Substitutions in a minibinder against a DUF4312 family protein

The target was a DUF4312 family protein from Bacillota.

Target sequence: MLKKMEYGLTVTGSGESKEKAFHNIFSQLKPMIAKDFSDNIVIRIEPKDVEIEAAIEETYTERFFGLLFPRQRKYFSITAHVTMHLHFIELAKVPFEQKTEKVSFVQRVLHRR

Starting binder: MSEEEEEREFRMKLFILALRQLLRQSANGAGDEEEEKKLIKAFLKAMSEFFNPEEAEEIVERAKQ

Modelled complex:
Amino acid sequence: MLKKMEYGLTVTGSGESKEKAFHNIFSQLKPMIAKDFSDNIVIRIEPKDVEIEAAIEETYTERFFGLLFPRQRKYFSITAHVTMHLHFIELAKVPFEQKTEKVSFVQRVLHRR
Amino acid sequence: MSEEEEEREFRMKLFILALRQLLRQSANGAGDEEEEKKLIKAFLKAMSEFFNPEEAEEIVERAKQ
Repeated sequence: MLKKMEYGLTVTGSGESKEKAFHNIFSQLKPMIAKDFSDNIVIRIEPKDVEIEAAIEETYTERFFGLLFPRQRKYFSITAHVTMHLHFIELAKVPFEQKTEKVSFVQRVLHRR
Repeated sequence: MSEEEEEREFRMKLFILALRQLLRQSANGAGDEEEEKKLIKAFLKAMSEFFNPEEAEEIVERAKQ
């Protein structure tokens, strides 16, 4: 059955630059949606809103030979809140115990209804 | 053509919305102006890694609307 829903994700990306943090965020979105909807057929994903939280900058010292050549390194984290509308077909509505008898008798014992 | 076009439209819409929010946040003027400019610059650099120049110009144009 074709369904539509609003779906929200929060993604944090990081890297040695703000640019890499953004790249990290946008590379993660589709894999996260695919994982969350693995029991469904996603027809369309429509982004509706994106909110970017301010970058968090951390500075740490990297030591070479312990003492001789310390280096300062920067690390950035950016968080995005993404709202989207999903159009999908639900395939998980049919319980497995109703479809096949070899596997379903074990699941039927565990899946009381 | 159409399946790849849907993936492209998803990415473009996502970046348009993100840039639009960043521009509106900067326009509200409540935060640190220099840090907001640096954040937008970093976003535009990241955007150039996902899109060709024509696509990037379209994203910027649509985000300003």

All structures and binding outcomes below are computational predictions, and none was measured.

1. The combination p.Leu17Phe + p.Gln21Pro + p.Phe43Lys ranked far worse than the starting baseline and yielded no reliable complex. In the binder's first helix, Leu17 had lain along target strand residues Pro47 to Val50, and Gln21 had hydrogen-bonded to the target's Ile52 backbone. In the second helix, Phe43 had met target Phe22 and Phe26. Proline could have disrupted the helix, and lysine would suit that aromatic patch poorly, but neither was tested alone.

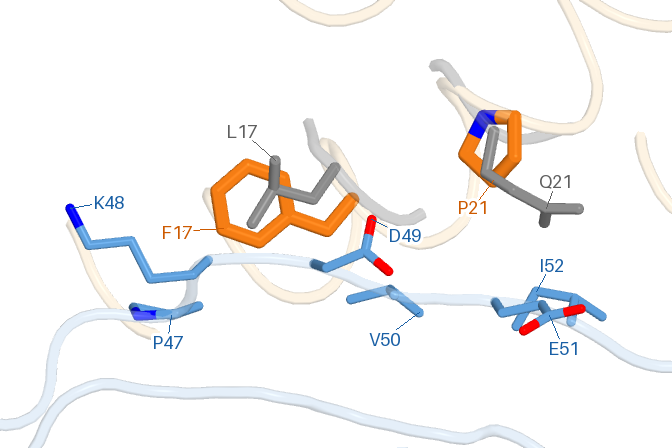
Binder p.Leu17Phe + p.Gln21Pro, overlaid on the baseline pose near target Pro47 to Ile52, with old side chains gray, new ones orange and target residues blue. Dashes in these pictures mark polar contacts in a single prediction; the text counts only contacts that most of the models share.

2. The predicted effect of p.Glu7Gln + p.Leu17Ala + p.Leu39Val was strongly negative, and the binder's placement became uncertain. Glutamine removed the charge behind a salt bridge to target Lys30, while alanine and valine shortened side chains that had reached the target's strand and its Phe22, respectively. The losses may have added up.

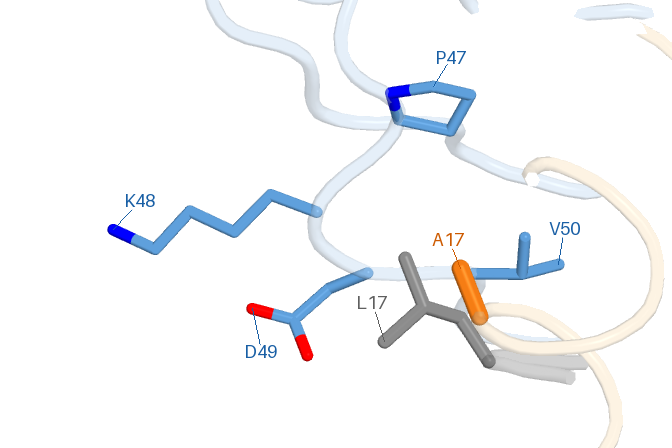
Binder p.Leu17Ala beside target Pro47, Lys48, Asp49 and Val50.

3. The variant p.Phe15Leu + p.Leu22Ile + p.Lys45Arg ranked much worse, with no dependable binding mode. The original side chains had touched target Phe26, Ile52 and Glu19, respectively. Each substitution preserved hydrophobicity or charge, which suggested that shape mattered for at least one of them.

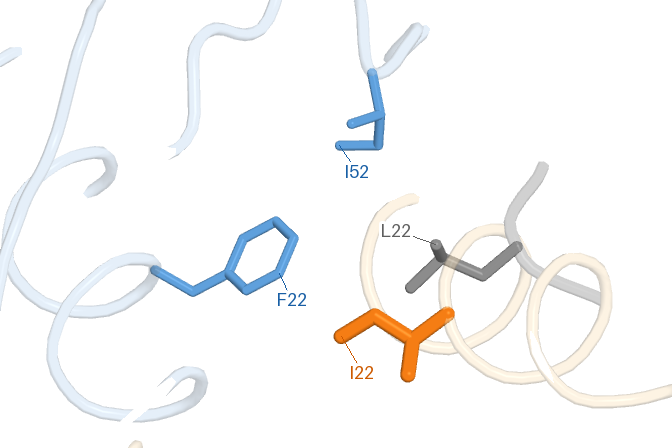
Binder p.Leu22Ile beside target Phe22 and Ile52.

4. On its own, p.Leu14Trp was predicted to be highly deleterious. Leucine had nestled among target Phe26, Leu29, Pro47 and Val82, where a helix meets the strands. Tryptophan kept those neighbors and added target Val50 and Met84, while binder Ala18 reached target Phe26. The added contacts brought no benefit, perhaps because the bulky ring crowded a pocket better sized for leucine.

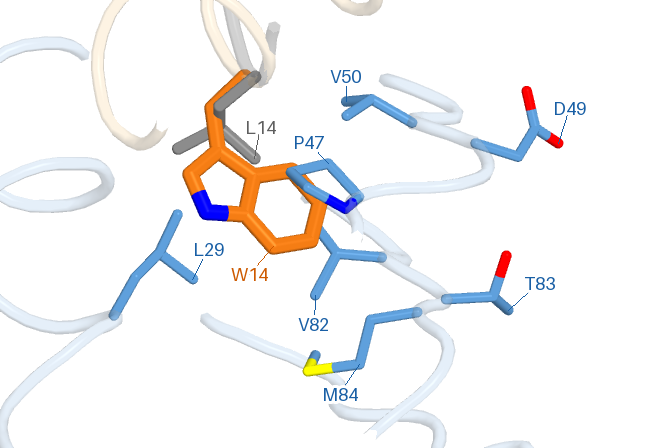
Binder p.Leu14Trp among target Leu29, Pro47, Val50, Val82 and Met84.

5. A large drop in rank followed p.Leu17Asp + p.Lys38Leu + p.Phe50Leu, and no complex could be modelled with confidence. Binder Lys38 had only grazed target Lys18, whereas binder Phe50 had rested against target His23 and Phe26. Aspartate replaced hydrophobic packing with a negative charge near target Asp49, a plausible liability that this trial did not isolate.

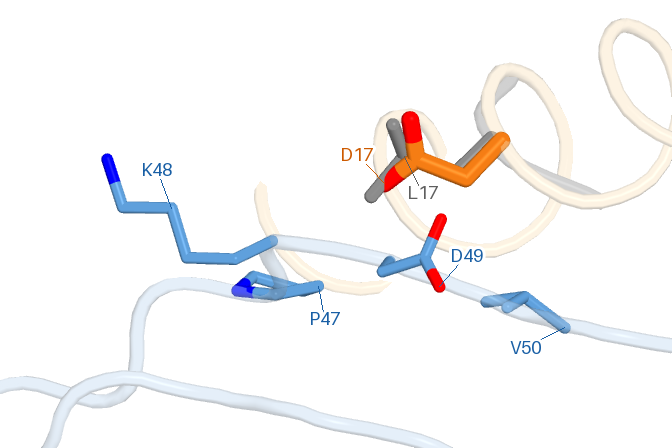
Binder p.Leu17Asp, overlaid on the baseline pose near target Pro47 to Val50.

6. The substitution p.Gln21Asn was predicted to be beneficial and became part of the baseline. Asparagine gave up packing against target Ile52 but kept the hydrogen bond to its backbone and the contacts with target Val50 and Glu51. Binder Gln25 now also bonded to that backbone, and binder Ala18 and Ala42 reached target Phe26 and Glu19, respectively. The shorter amide may have let the helix settle closer to the strand.

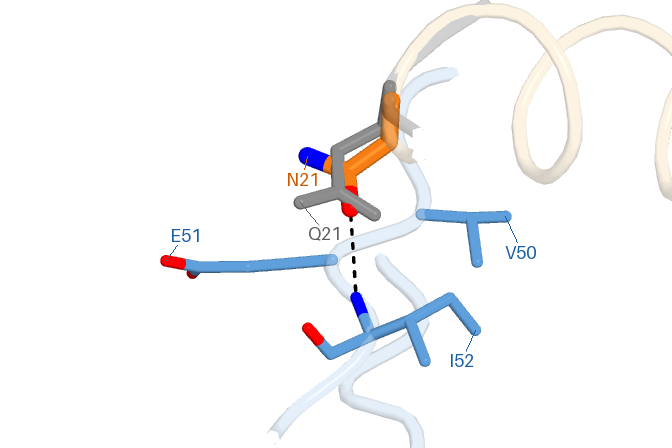
Binder p.Gln21Asn beside target Val50, Glu51 and Ile52.

7. Against the new baseline, p.Phe10Tyr + p.Leu14Trp + p.Ala30Ile ranked far worse. Binder Tyr10 kept target Lys30 and Ile45 but lost Ile33 and Pro47, and Trp14 again extended to target Val50 and Met84. Binder loop position 30 made no lasting contact in either form. Elsewhere, binder Leu22 gained target Phe22, and binder Phe50 lost target Phe26. Tryptophan was the leading suspect, given its predicted effect alone.

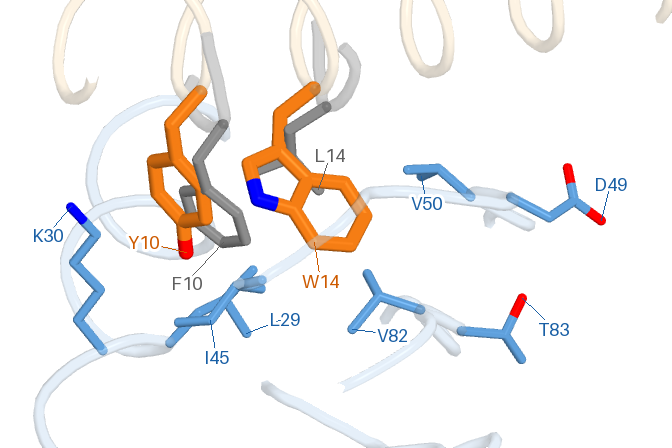
Binder p.Leu14Trp + p.Phe10Tyr near target Leu29, Lys30, Ile45, Val50 and Val82.

8. The set p.Leu17Ile + p.Leu22Arg + p.Lys45Arg had a strongly negative predicted effect and left the docking unresolved. Arginine at binder position 45 could in principle have kept lysine's salt bridge to target Glu19. The likelier problems were a charge where binder Leu22 had touched target Ile52, or a beta-branched side chain where Leu17 had fitted the target's strand.

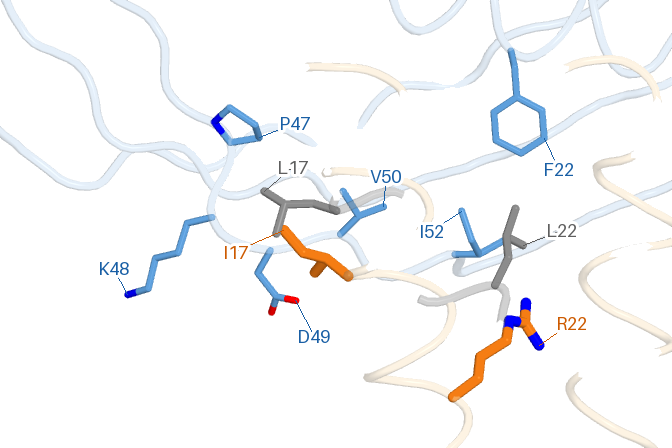
Binder p.Leu17Ile + p.Leu22Arg near target Phe22, Pro47 to Val50, and Ile52.

9. The single substitution p.Glu55Gln ranked far worse. Neither side chain, in the binder's third helix, made sustained contact with the target. Binder Phe10 gained target Leu29, but binder Glu35 lost its salt bridge to target Lys18, and the Ala18 and Ala42 contacts from trial 6 disappeared. The contacts did not explain how this remote change acted.

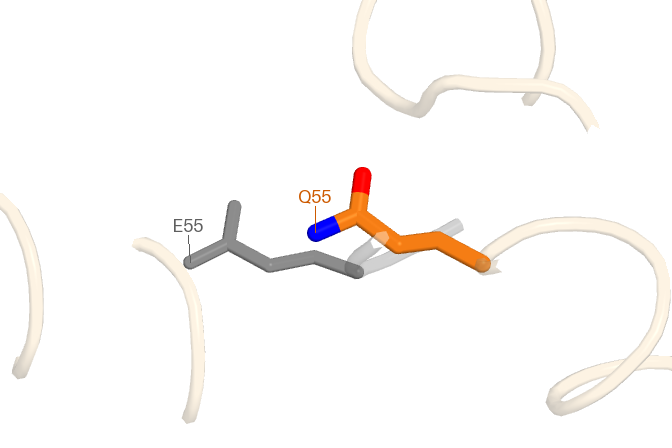
Binder p.Glu55Gln, with no target residue near enough to be drawn.

10. Together, p.Phe10Ile + p.Leu22Gln + p.Glu35Gln were predicted to be severely deleterious, leaving no trustworthy pose. The binder lost the ring that had covered target Lys30, Ile33, Ile45 and Pro47, the hydrophobic partner of target Ile52, and the charge paired with target Lys18. Any of these could have contributed.

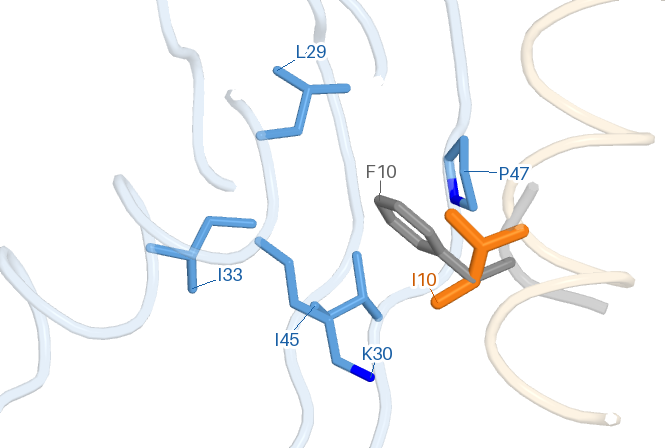
Binder p.Phe10Ile near target Leu29, Lys30, Ile33, Ile45 and Pro47.

11. The charge reversal p.Lys13Glu was predicted to be neutral and was not retained. Glutamate touched target Pro47 as lysine had, suggesting that this first-helix contact relied on the side chain's carbon stem more than its charge.

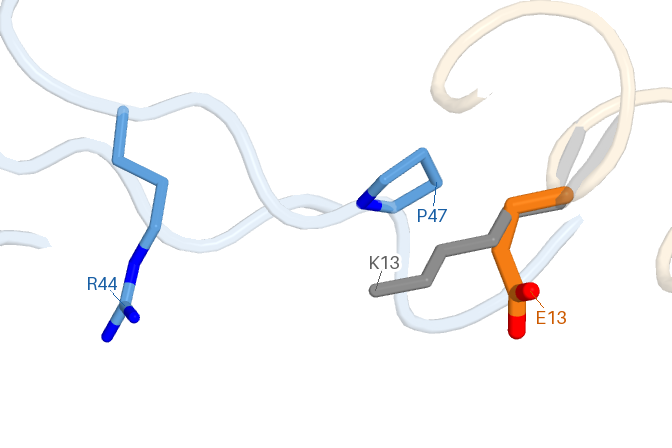
Binder p.Lys13Glu near target Arg44 and Pro47.

12. The variant p.Phe10Trp + p.Phe15Tyr + p.Glu49Leu ranked worse. Binder Trp10 traded target Ile33 for Leu29 and hydrogen-bonded to the target's Ile45 backbone, while Tyr15 stayed against target Phe26. Binder Leu49 abandoned glutamate's contact with target His23, and binder Ala42 and Phe50 lost target Phe22 and Phe26, respectively. Looser packing along the binder's second helix may have outweighed the new bond.

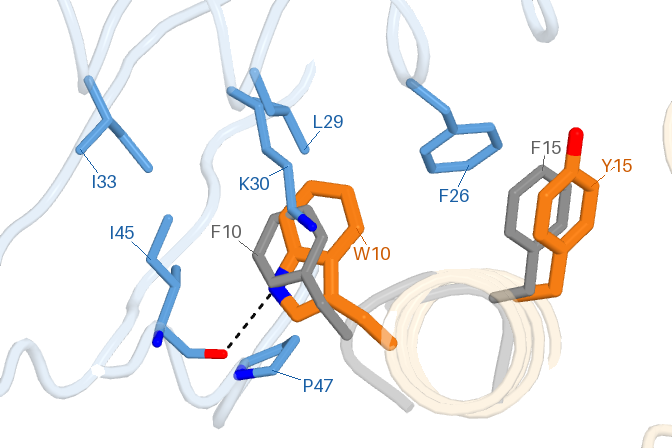
Binder p.Phe10Trp + p.Phe15Tyr near target Phe26, Leu29, Lys30, Ile33, Ile45 and Pro47.

13. The predicted effect of p.Phe15Tyr + p.Phe43Met + p.Phe50Tyr was positive, and all three substitutions joined the baseline. Binder Tyr15 kept target Phe26 and added a hydrogen bond to target His23. Of the binder's other new residues, Met43 retained only target Phe22, and Tyr50 merely brushed target His23. Binder Arg11 took up contact with target Phe26, binder Phe10 gained target Leu29, and binder Leu39 moved from target Phe22 to Ala55. The binder's Ala18 contact with target Phe26 and its Glu35 salt bridge were lost. Replacing crowded rings with a flexible methionine and a hydrogen bond may have helped, but no substitution could be credited alone. Tyr15 had also appeared, without that bond, in the lower-ranked trial 12.

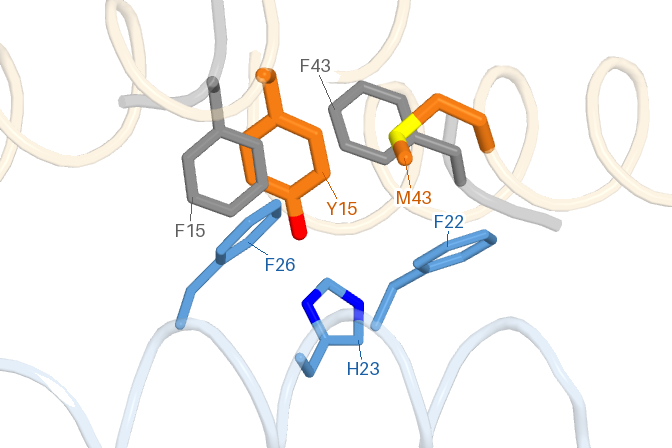
Binder p.Phe43Met + p.Phe15Tyr beside target Phe22, His23 and Phe26.

14. Tested alone, p.Lys45Arg ranked about level with the updated baseline, so lysine stayed. Arginine preserved both the packing and the salt bridge with target Glu19, although binder Glu49 came close to that like charge. Either cation seemed adequate, making this substitution an unlikely cause of the declines in trials 3 and 8.

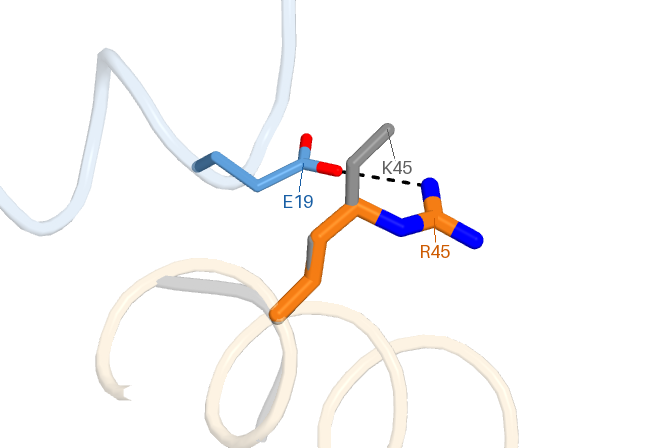
Binder p.Lys45Arg beside target Glu19.

15. The substitution p.Phe10Tyr had essentially no predicted effect and was not adopted. The ring kept target Lys30, Ile45 and Pro47 and exchanged Leu29 for Met84, while binder Arg11 lost target Phe26. The site apparently tolerated a hydroxyl, consistent with Trp14 being the main liability in trial 7.

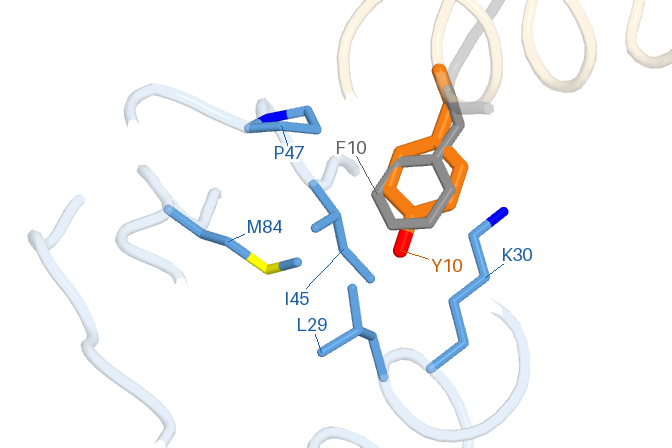
Binder p.Phe10Tyr among target Leu29, Lys30, Ile45, Pro47 and Met84.

16. Another neutral prediction came from p.Glu49Ile, and the baseline stood. Glutamate's hydrogen bond to target His23 gave way to packing against target Glu19. Binder Tyr15 also lost its bond to target His23, and binder Arg11 left target Phe26. The bonds to histidine therefore seemed dispensable, or were offset by the new packing.

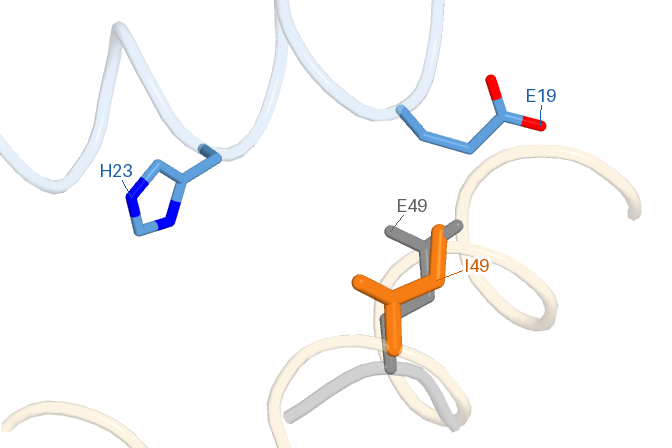
Binder p.Glu49Ile near target Glu19 and His23.

17. With p.Lys13Arg the rank was practically unchanged, and lysine was kept. Arginine still touched target Pro47 and added a hydrogen bond to its backbone, but approached the positive charge of target Lys48. These effects may have cancelled, or, as glutamate had suggested, this position mattered little.

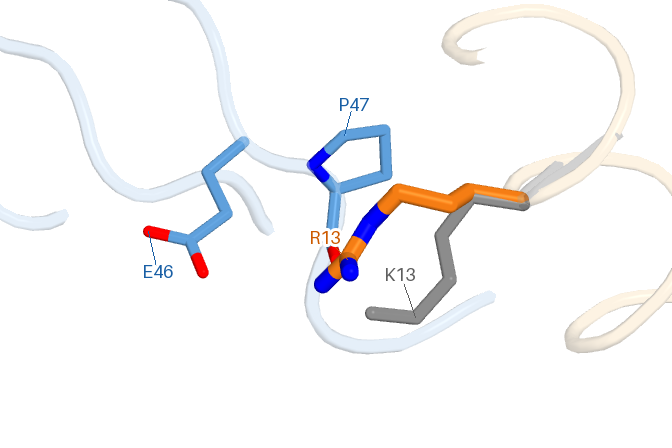
Binder p.Lys13Arg near target Glu46 and Pro47.

The best design was that of trial 13, carrying p.Phe15Tyr + p.Gln21Asn + p.Phe43Met + p.Phe50Tyr. It ranked better than the starting binder, and its interface was predicted with confidence.

Final binder: MSEEEEEREFRMKLYILALRNLLRQSANGAGDEEEEKKLIKAMLKAMSEYFNPEEAEEIVERAKQ

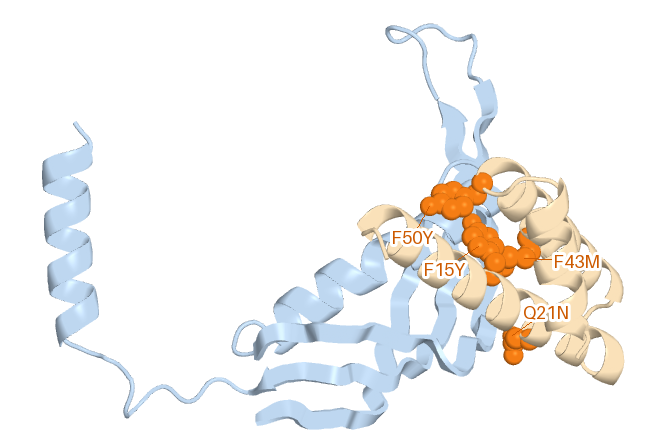
The final complex, with the target pale blue, the binder pale orange and side chains that differ from the start as orange spheres.

The predictions favored a binder whose first helix laid well-fitted hydrophobic side chains between the target's helix and strands. Phenylalanine or tyrosine suited binder position 10, over target Lys30, Ile45 and Pro47, and leucine suited position 14, against target Phe26, Leu29 and Pro47. Binder Leu17 and Leu22 appeared worth keeping along the target's strand, although they were only replaced in combinations. At binder position 21, the short amide of asparagine was preferred for bonding to the target's Ile52 backbone, with binder Gln25 alongside.

Facing the target's Phe22, His23 and Phe26, the predictions favored binder Tyr15, Met43 and Tyr50 as a group. Binder Glu7 and either cation at position 45 complemented target Lys30 and Glu19, respectively, while binder positions 13 and 49 allowed some latitude. The predictions argued against tryptophan at binder position 14 and against glutamine in place of the remote Glu55. Less directly, they also disfavored proline at binder position 21 and charged or polar side chains at positions 17, 22 and 43.